Mutating an antibody Fv against a YlxR domain-containing protein

The target, a YlxR domain-containing protein from Campylobacterota, had this sequence: MAKIINKPTRMCVVCRERSNQLSLLRLQCREGVLESHCGVGRSFYLCFNCIEHKKTPGLLARQCKSNALEMLKNRLKEIVVNDG

The starting antibody Fv had these heavy and light chains: VH: QVQLLESGGKLVKPGGSLRLSCAASGFTISDYGMIWIRQAPGKGLEWISYIAAYIGAAIYADSLMGRFTISRDNAKNSLYLQMNSLRTEDTAVYYCARKDLELDDDDRIKVAIAHWGQGTLVTVSS VL: DIVMTQSPLSLPVTPGEPASISCRSSQSVQGSRGTRYLEWYLQKPGQSPQLLIYLGSERASGVPDRFSGSGSGTDFTLKISRVEAEDAGVYYCMQLFQPPLTFGGGTKVEIK

A model of the two together, with the target as the first chain:
Amino acid sequence: MAKIINKPTRMCVVCRERSNQLSLLRLQCREGVLESHCGVGRSFYLCFNCIEHKKTPGLLARQCKSNALEMLKNRLKEIVVNDG
Amino acid sequence: QVQLLESGGKLVKPGGSLRLSCAASGFTISDYGMIWIRQAPGKGLEWISYIAAYIGAAIYADSLMGRFTISRDNAKNSLYLQMNSLRTEDTAVYYCARKDLELDDDDRIKVAIAHWGQGTLVTVSS
Amino acid sequence: DIVMTQSPLSLPVTPGEPASISCRSSQSVQGSRGTRYLEWYLQKPGQSPQLLIYLGSERASGVPDRFSGSGSGTDFTLKISRVEAEDAGVYYCMQLFQPPLTFGGGTKVEIK
């Protein structure tokens, strides 16, 4: 029987719903570049439904302190394909 | 008027390939999440794949084992499903659907899948 | 995966009488801020599914008042206050909380 592992709840930065960390996309910004979280550094979270929301690129820009919206969108797309 | 029209379903042999199309009208396809759902004869509904609005990230049901690819062509305002290595259990009516998502004034999600096409039948048989 | 379980599987009903369909999810499909990621569909014979209820209780455009959705968390109910002949078909619940998107097994409503 698999062990039940309690994971913390985290908040989606767009809709502000809280969910189990495993059900969210875990992201980070490193020097203006959006990345999948690698285990170190500050992370933020995005739920399934907010991946496509039109406010999401602007929120990514604030998190990454970057004006490169098209690059941020492309990075998110790559992260979703690789992690999904 | 929002409309979705699937096409391309036909009889194919196991191991074959087929591309389904879904022509969208009354809206810009890249502004919405788009979904493929199938229904085997006499069976229930099964989600297959999703492509996100704007960024175009794709997500697939694990049961497809990497055999299907969702894509869209914004110039033709159309959604596609490329199906490879077809098996008899892929026999189904395939529907495309539009996901509507917004946030209200408090940033709460409002979501629905209200618009479906008529379906196109794929039969996989020797 | 979130498993959606409907009951009953078959529901014969006399015209004019109420009907009630249950949908249970293996885990909550309600977000922490109250959003219920639960939809109900009707598939009439030979037709594609049509949305009846979204967000647990909101009627889709053009859906008559006799259809109502209720419930929260893991337990949801679709009610038809007064069944009409045109209501015959298979009813499905579906969760849109997280992938994979999953449907209930269906409830066949038959007019006696």

Residues are numbered sequentially along each chain. Antibody residues are labelled heavy-chain or light-chain, and unlabelled ones belong to the target. The site included a loop and strand from V14 to S19, a largely helical stretch from F48 to K55, and helical residues from K73 to V81. Every structure and effect on binding here was computed by prediction rather than measured. Each mutant was made from, and compared with, the best design so far, called the working design.

For heavy-chain K99→R + D107→P, both in CDR-H3, predicted affinity declined. The arginine kept the lysine's hydrogen bond to N49 and salt bridge with E52. The proline rested against C15 and R16 but could not replace the aspartate's salt bridges with R16 and K55. Losing that polar side chain was the likelier cost, though neither mutation was tested alone.

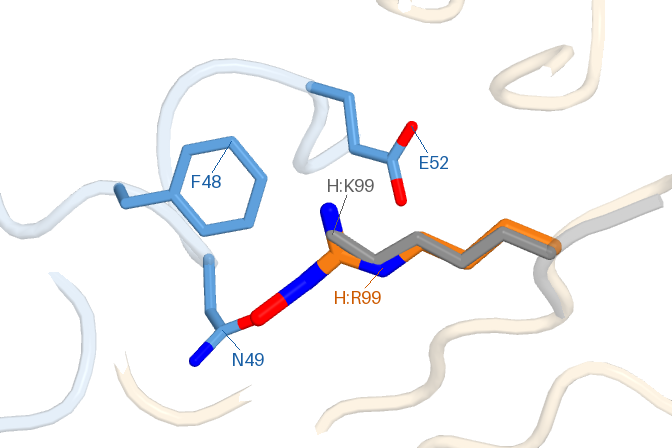
Heavy-chain K99→R is shown near F48, N49 and E52, with the old side chain gray, the new one orange and target residues blue. These views use one predicted model apiece and draw its polar contacts as dashes; the description keeps to bonds found in a majority of the models.

With light-chain R33→W + L96→Q, the complex was predicted to be less stable. In CDR-L1, the arginine had hydrogen-bonded to the C15 backbone and lain against R16 and E17. Tryptophan removed a positive charge near R16 but kept only the packing there. The CDR-L3 glutamine preserved a backbone hydrogen bond to N49. Heavy-chain salt bridges to E52 and R16 also disappeared, so the cost may have spread across the interface.

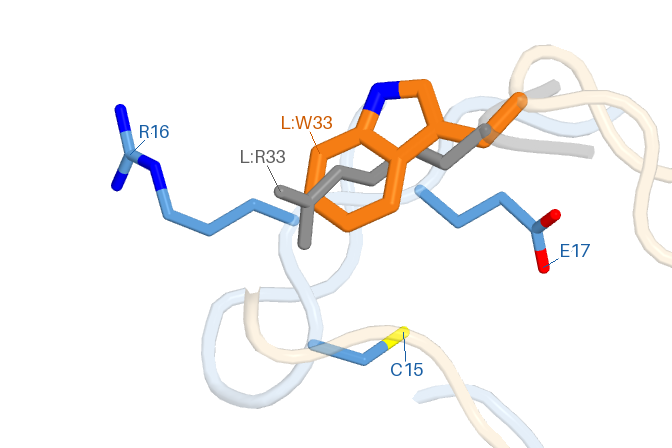
Light-chain R33→W is shown near C15, R16 and E17.

When heavy-chain D107→G and light-chain S32→A + L101→F were applied, predicted binding went down. Glycine gave up the salt bridges to R16 and K55. Alanine lost the serine's hydrogen bond to the R18 backbone, although its own backbone bonded to E17. In CDR-L3, phenylalanine failed to keep the leucine's contact with F48. Any of these losses could have contributed.

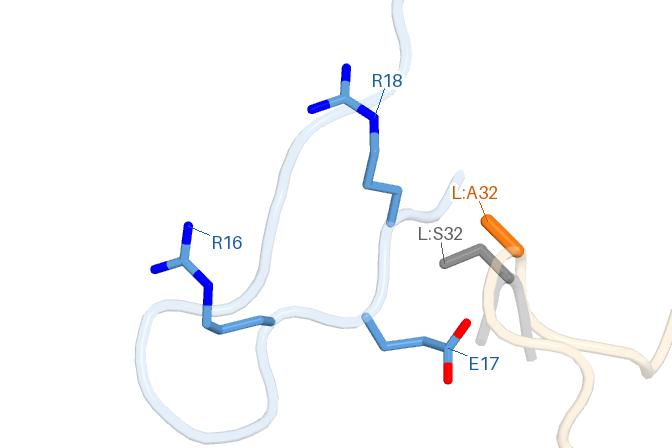
Light-chain S32→A is shown near R16, E17 and R18.

The heavy-chain A58→G mutant was predicted to bind about as tightly as the working design, and was not kept. This CDR-H2 position grazed V80 as alanine and V81 as glycine, suggesting that its methyl group contributed little.

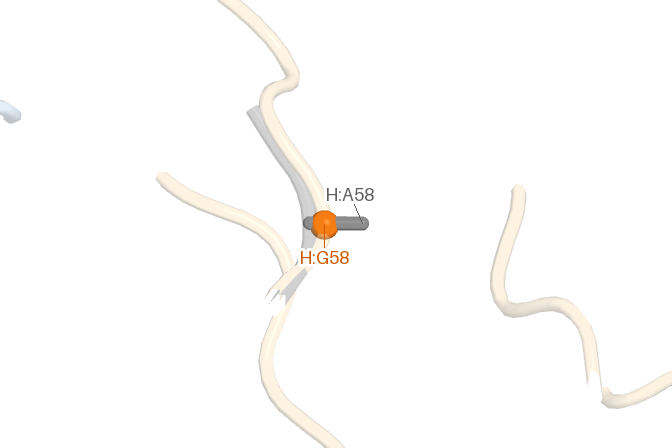
Heavy-chain A58→G is shown, with no target residue close enough to be drawn.

Heavy-chain L101→F, in CDR-H3, left predicted affinity roughly matched to the working design. The ring retained the leucine's packing on N49 and H53 and reached C50 and E52, while heavy-chain D107 lost its salt bridge with K55. Gain and loss may have cancelled, and the leucine stayed.

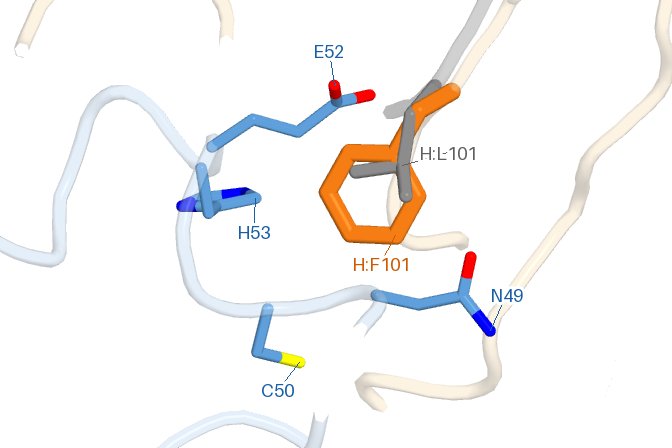
Heavy-chain L101→F is shown near N49, C50, E52 and H53.

For heavy-chain Y50→N + L101→E, computed affinity fell. The CDR-H2 tyrosine had packed against F48 and E52 and hydrogen-bonded to E52, whereas the shorter asparagine only brushed F48. Glutamate lost the leucine's contact with H53 and put a negative charge beside E52. Both lost packing and repulsion were plausible causes.

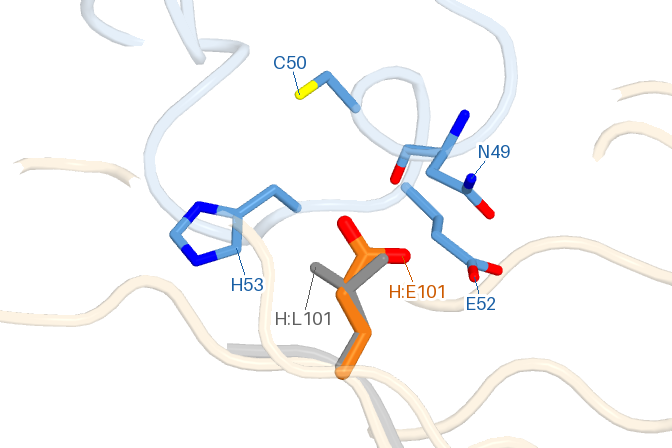
Heavy-chain L101→E is shown near N49, C50, E52 and H53.

With heavy-chain Y50→R + Y54→A and light-chain Y37→Q, the modelled complex was far less stable. Arginine still lay against F48 but, despite its complementary charge, lost the tyrosine's contacts with E52. Alanine in CDR-H2 gave up packing on E52 and K54, and glutamine in CDR-L1 lost both the hydrogen bond and the packing with E17. Removing these tyrosines together probably left both target glutamates poorly supported.

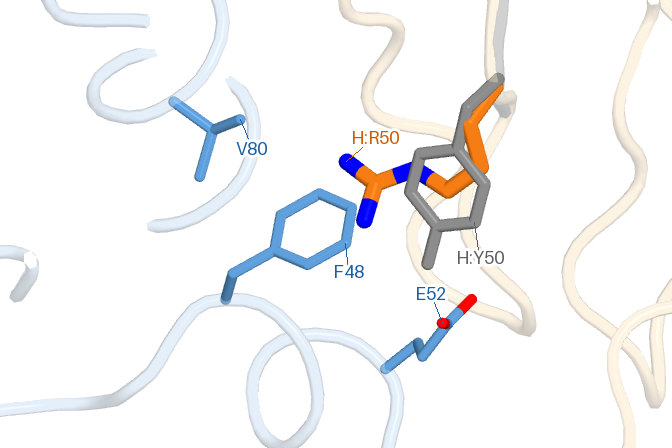
Heavy-chain Y50→R is shown near F48, E52 and V80.

When heavy-chain V111→N was applied, predicted binding stayed flat. The CDR-H3 valine had only skimmed N49, and asparagine formed a hydrogen bond to it. Such a bond can merely replace one made with water, which may explain the lack of benefit. The valine was retained.

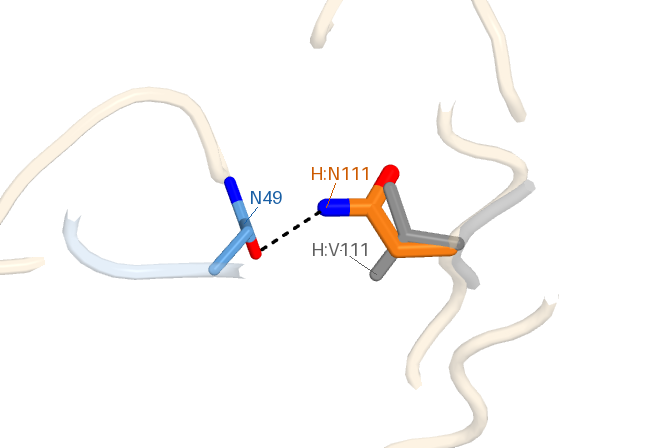
Heavy-chain V111→N is shown near N49.

The heavy-chain G33→K + Y50→S mutant was predicted to bind far less tightly than the working design. It could not be placed reliably on the target, so its contacts were unknown. The CDR-H1 glycine had sat just within reach of E52, where lysine may have been too bulky, and serine lacked the ring that had met F48 and E52.

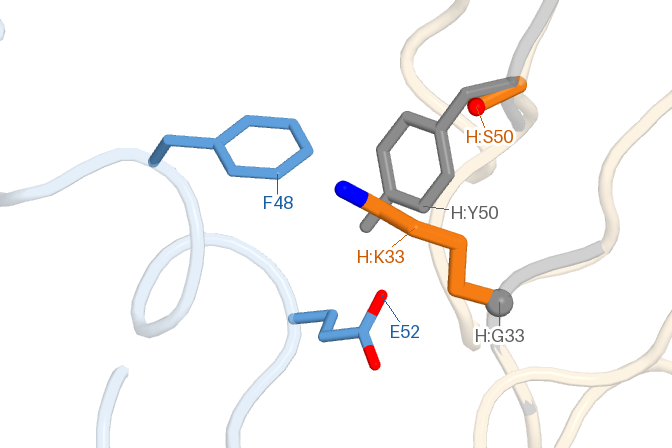
Heavy-chain G33→K + Y50→S is shown laid onto the earlier design's pose, near F48 and E52.

Heavy-chain A57→S + L101→I + D106→M decreased predicted affinity. Serine in CDR-H2 kept the alanine's contact with V80 but not with K77. Isoleucine stayed against N49 but traded H53 for E52, and methionine in CDR-H3 lost the backbone hydrogen bond that the aspartate had made to R16. These modest losses may have added up.

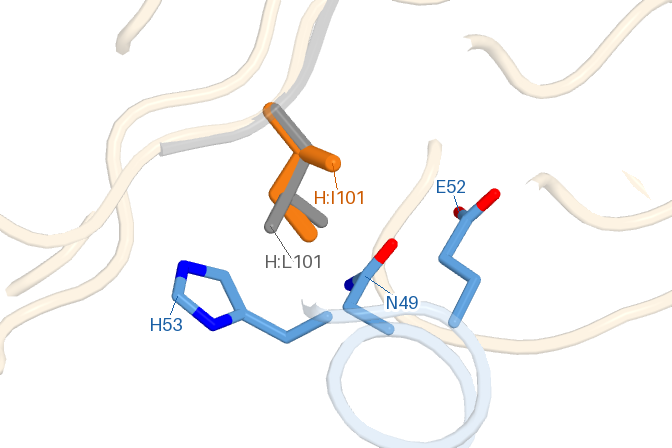
Heavy-chain L101→I is shown near N49, E52 and H53.

For heavy-chain A58→T with light-chain L96→I + F97→H, predicted affinity improved, and this became the working design. Threonine lightly touched V81 as well as V80, and isoleucine kept the backbone hydrogen bond to N49. The CDR-L3 histidine, like the phenylalanine, sat at the fringe of E17, S19, F48 and N49. Elsewhere, packing was gained on N49 and lost on I51 and K77. The contacts did not explain the improvement.

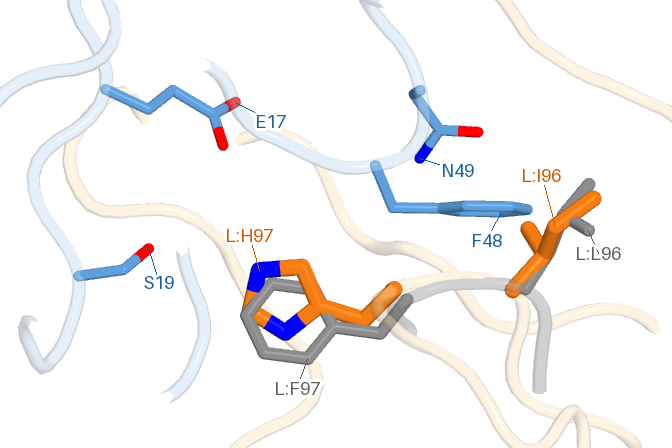
Light-chain L96→I + F97→H is shown near E17, S19, F48 and N49.

With light-chain R33→H + Y37→W, the complex was expected to be less stable. Histidine bonded to the R16 backbone instead of the C15 backbone, and neighbouring light-chain S32 lost its packing on R18. Tryptophan still rested on E17 but made no equivalent of the tyrosine's hydrogen bond. New backbone hydrogen bonds along this strand apparently did not compensate.

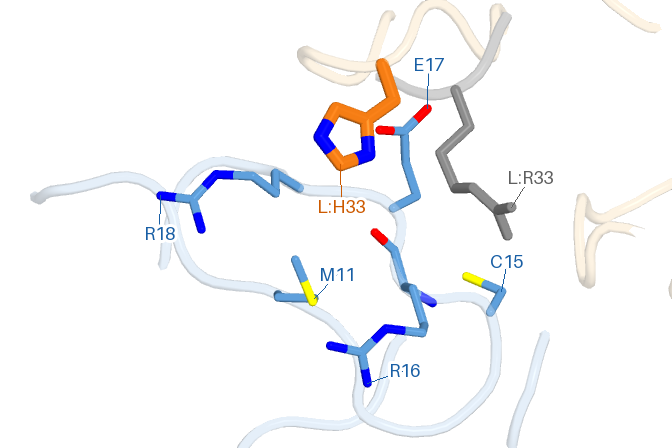
Light-chain R33→H is shown near C15, R16, E17 and R18.

When heavy-chain L103→S was applied, predicted binding went up, and the mutation was carried forward. The CDR-H3 leucine had simply packed on H53, while serine kept that contact and added a hydrogen bond. A small hydroxyl side chain probably suited the polar imidazole better. Heavy-chain A57 also regained its contact with K77.

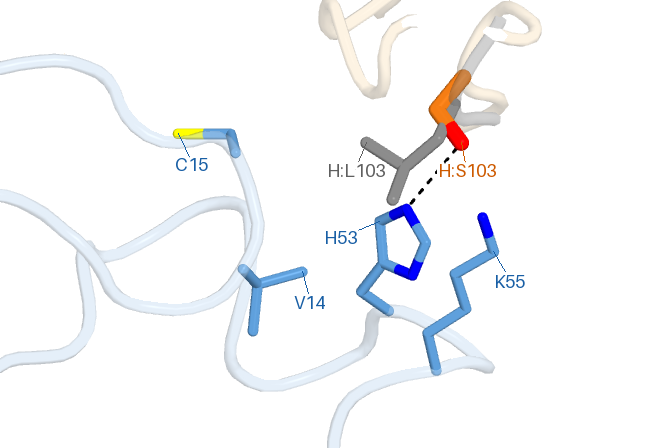
Heavy-chain L103→S is shown near V14, C15, H53 and K55.

The heavy-chain Y54→D + D107→N mutant was predicted to bind more tightly, and became the working design. Aspartate exchanged the tyrosine's packing on K54 for a salt bridge with K73. Asparagine gave up the salt bridges to R16 and K55 but hydrogen-bonded to K55 and the V14 backbone. Unlike the earlier proline and glycine, it offered replacement polar bonds, suggesting that this position did not require a charge. The two contributions could not be separated.

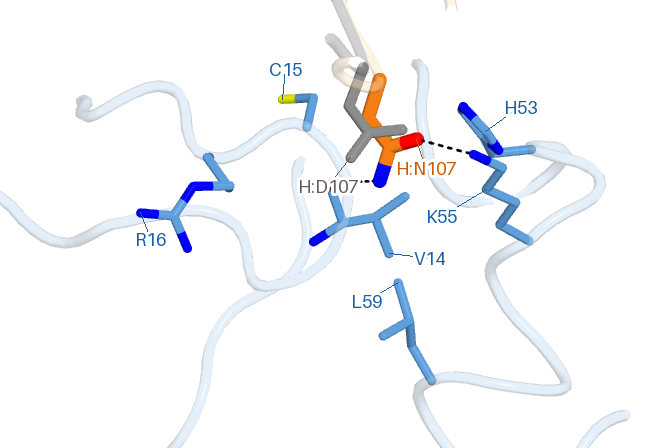
Heavy-chain D107→N is shown near V14, C15, R16, H53 and K55.

Heavy-chain D54→N + L101→V lowered predicted affinity, and was not kept. The neutral asparagine lost the salt bridge with K73 and found no lasting partner. The shorter valine left N49 and H53 and touched only E52. Either change could have been responsible.

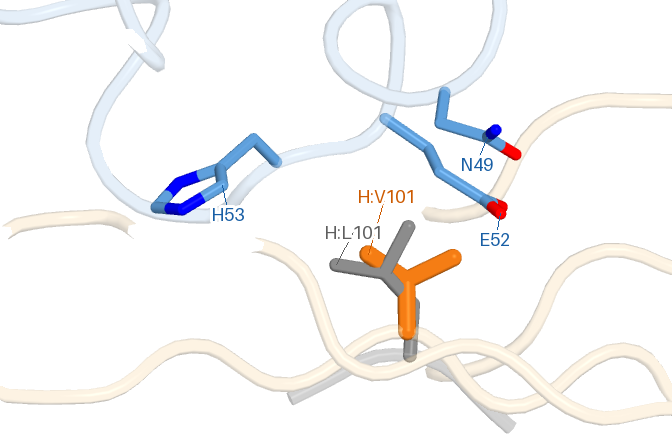
Heavy-chain L101→V is shown near N49, E52 and H53.

The best design overall carried heavy-chain Y54→D + A58→T + L103→S + D107→N and light-chain L96→I + F97→H. It was predicted to bind far better than the starting Fv, with a confidently modelled interface.

Its sequence was: VH: QVQLLESGGKLVKPGGSLRLSCAASGFTISDYGMIWIRQAPGKGLEWISYIAADIGATIYADSLMGRFTISRDNAKNSLYLQMNSLRTEDTAVYYCARKDLESDDDNRIKVAIAHWGQGTLVTVSS VL: DIVMTQSPLSLPVTPGEPASISCRSSQSVQGSRGTRYLEWYLQKPGQSPQLLIYLGSERASGVPDRFSGSGSGTDFTLKISRVEAEDAGVYYCMQIHQPPLTFGGGTKVEIK

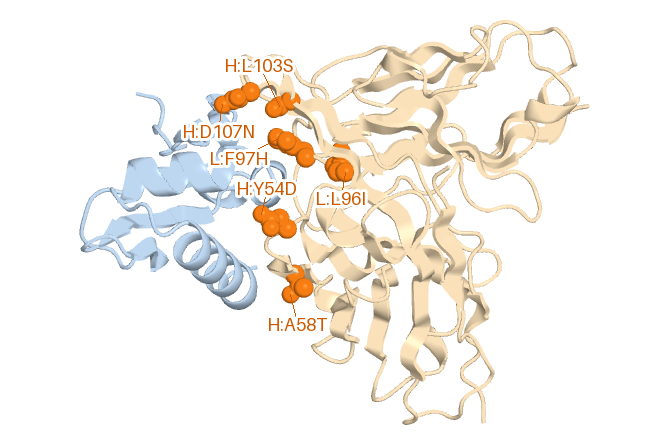
The whole final complex is shown with the target pale blue, the antibody pale orange and the side chains that differ from the start as orange spheres.

The predictions favored a nonpolar surface around F48, L76 and V80, supplied by heavy-chain I55, A57 and I59 and light-chain P99 and L101. Beside it, heavy-chain Y50 provided a ring and a hydroxyl for F48 and E52, and heavy-chain K99 a positive charge for E52. Along C15 to R18, they favored the hydrogen bonds of light-chain S32, R33, T35 and Y37. They also favored leucine or phenylalanine at heavy-chain 101 to span N49 and H53, a small hydroxyl at heavy-chain 103 for H53, and, as a pair, an acid at heavy-chain 54 for K73 and an amide at heavy-chain 107 for V14 and K55.

The predictions disfavored mutants that replaced heavy-chain Y50 or light-chain R33 or Y37, stripped the polar side chain from heavy-chain 107, or put an acidic or beta-branched residue at heavy-chain 101. Those changes always came with others, so they are cautions rather than isolated effects.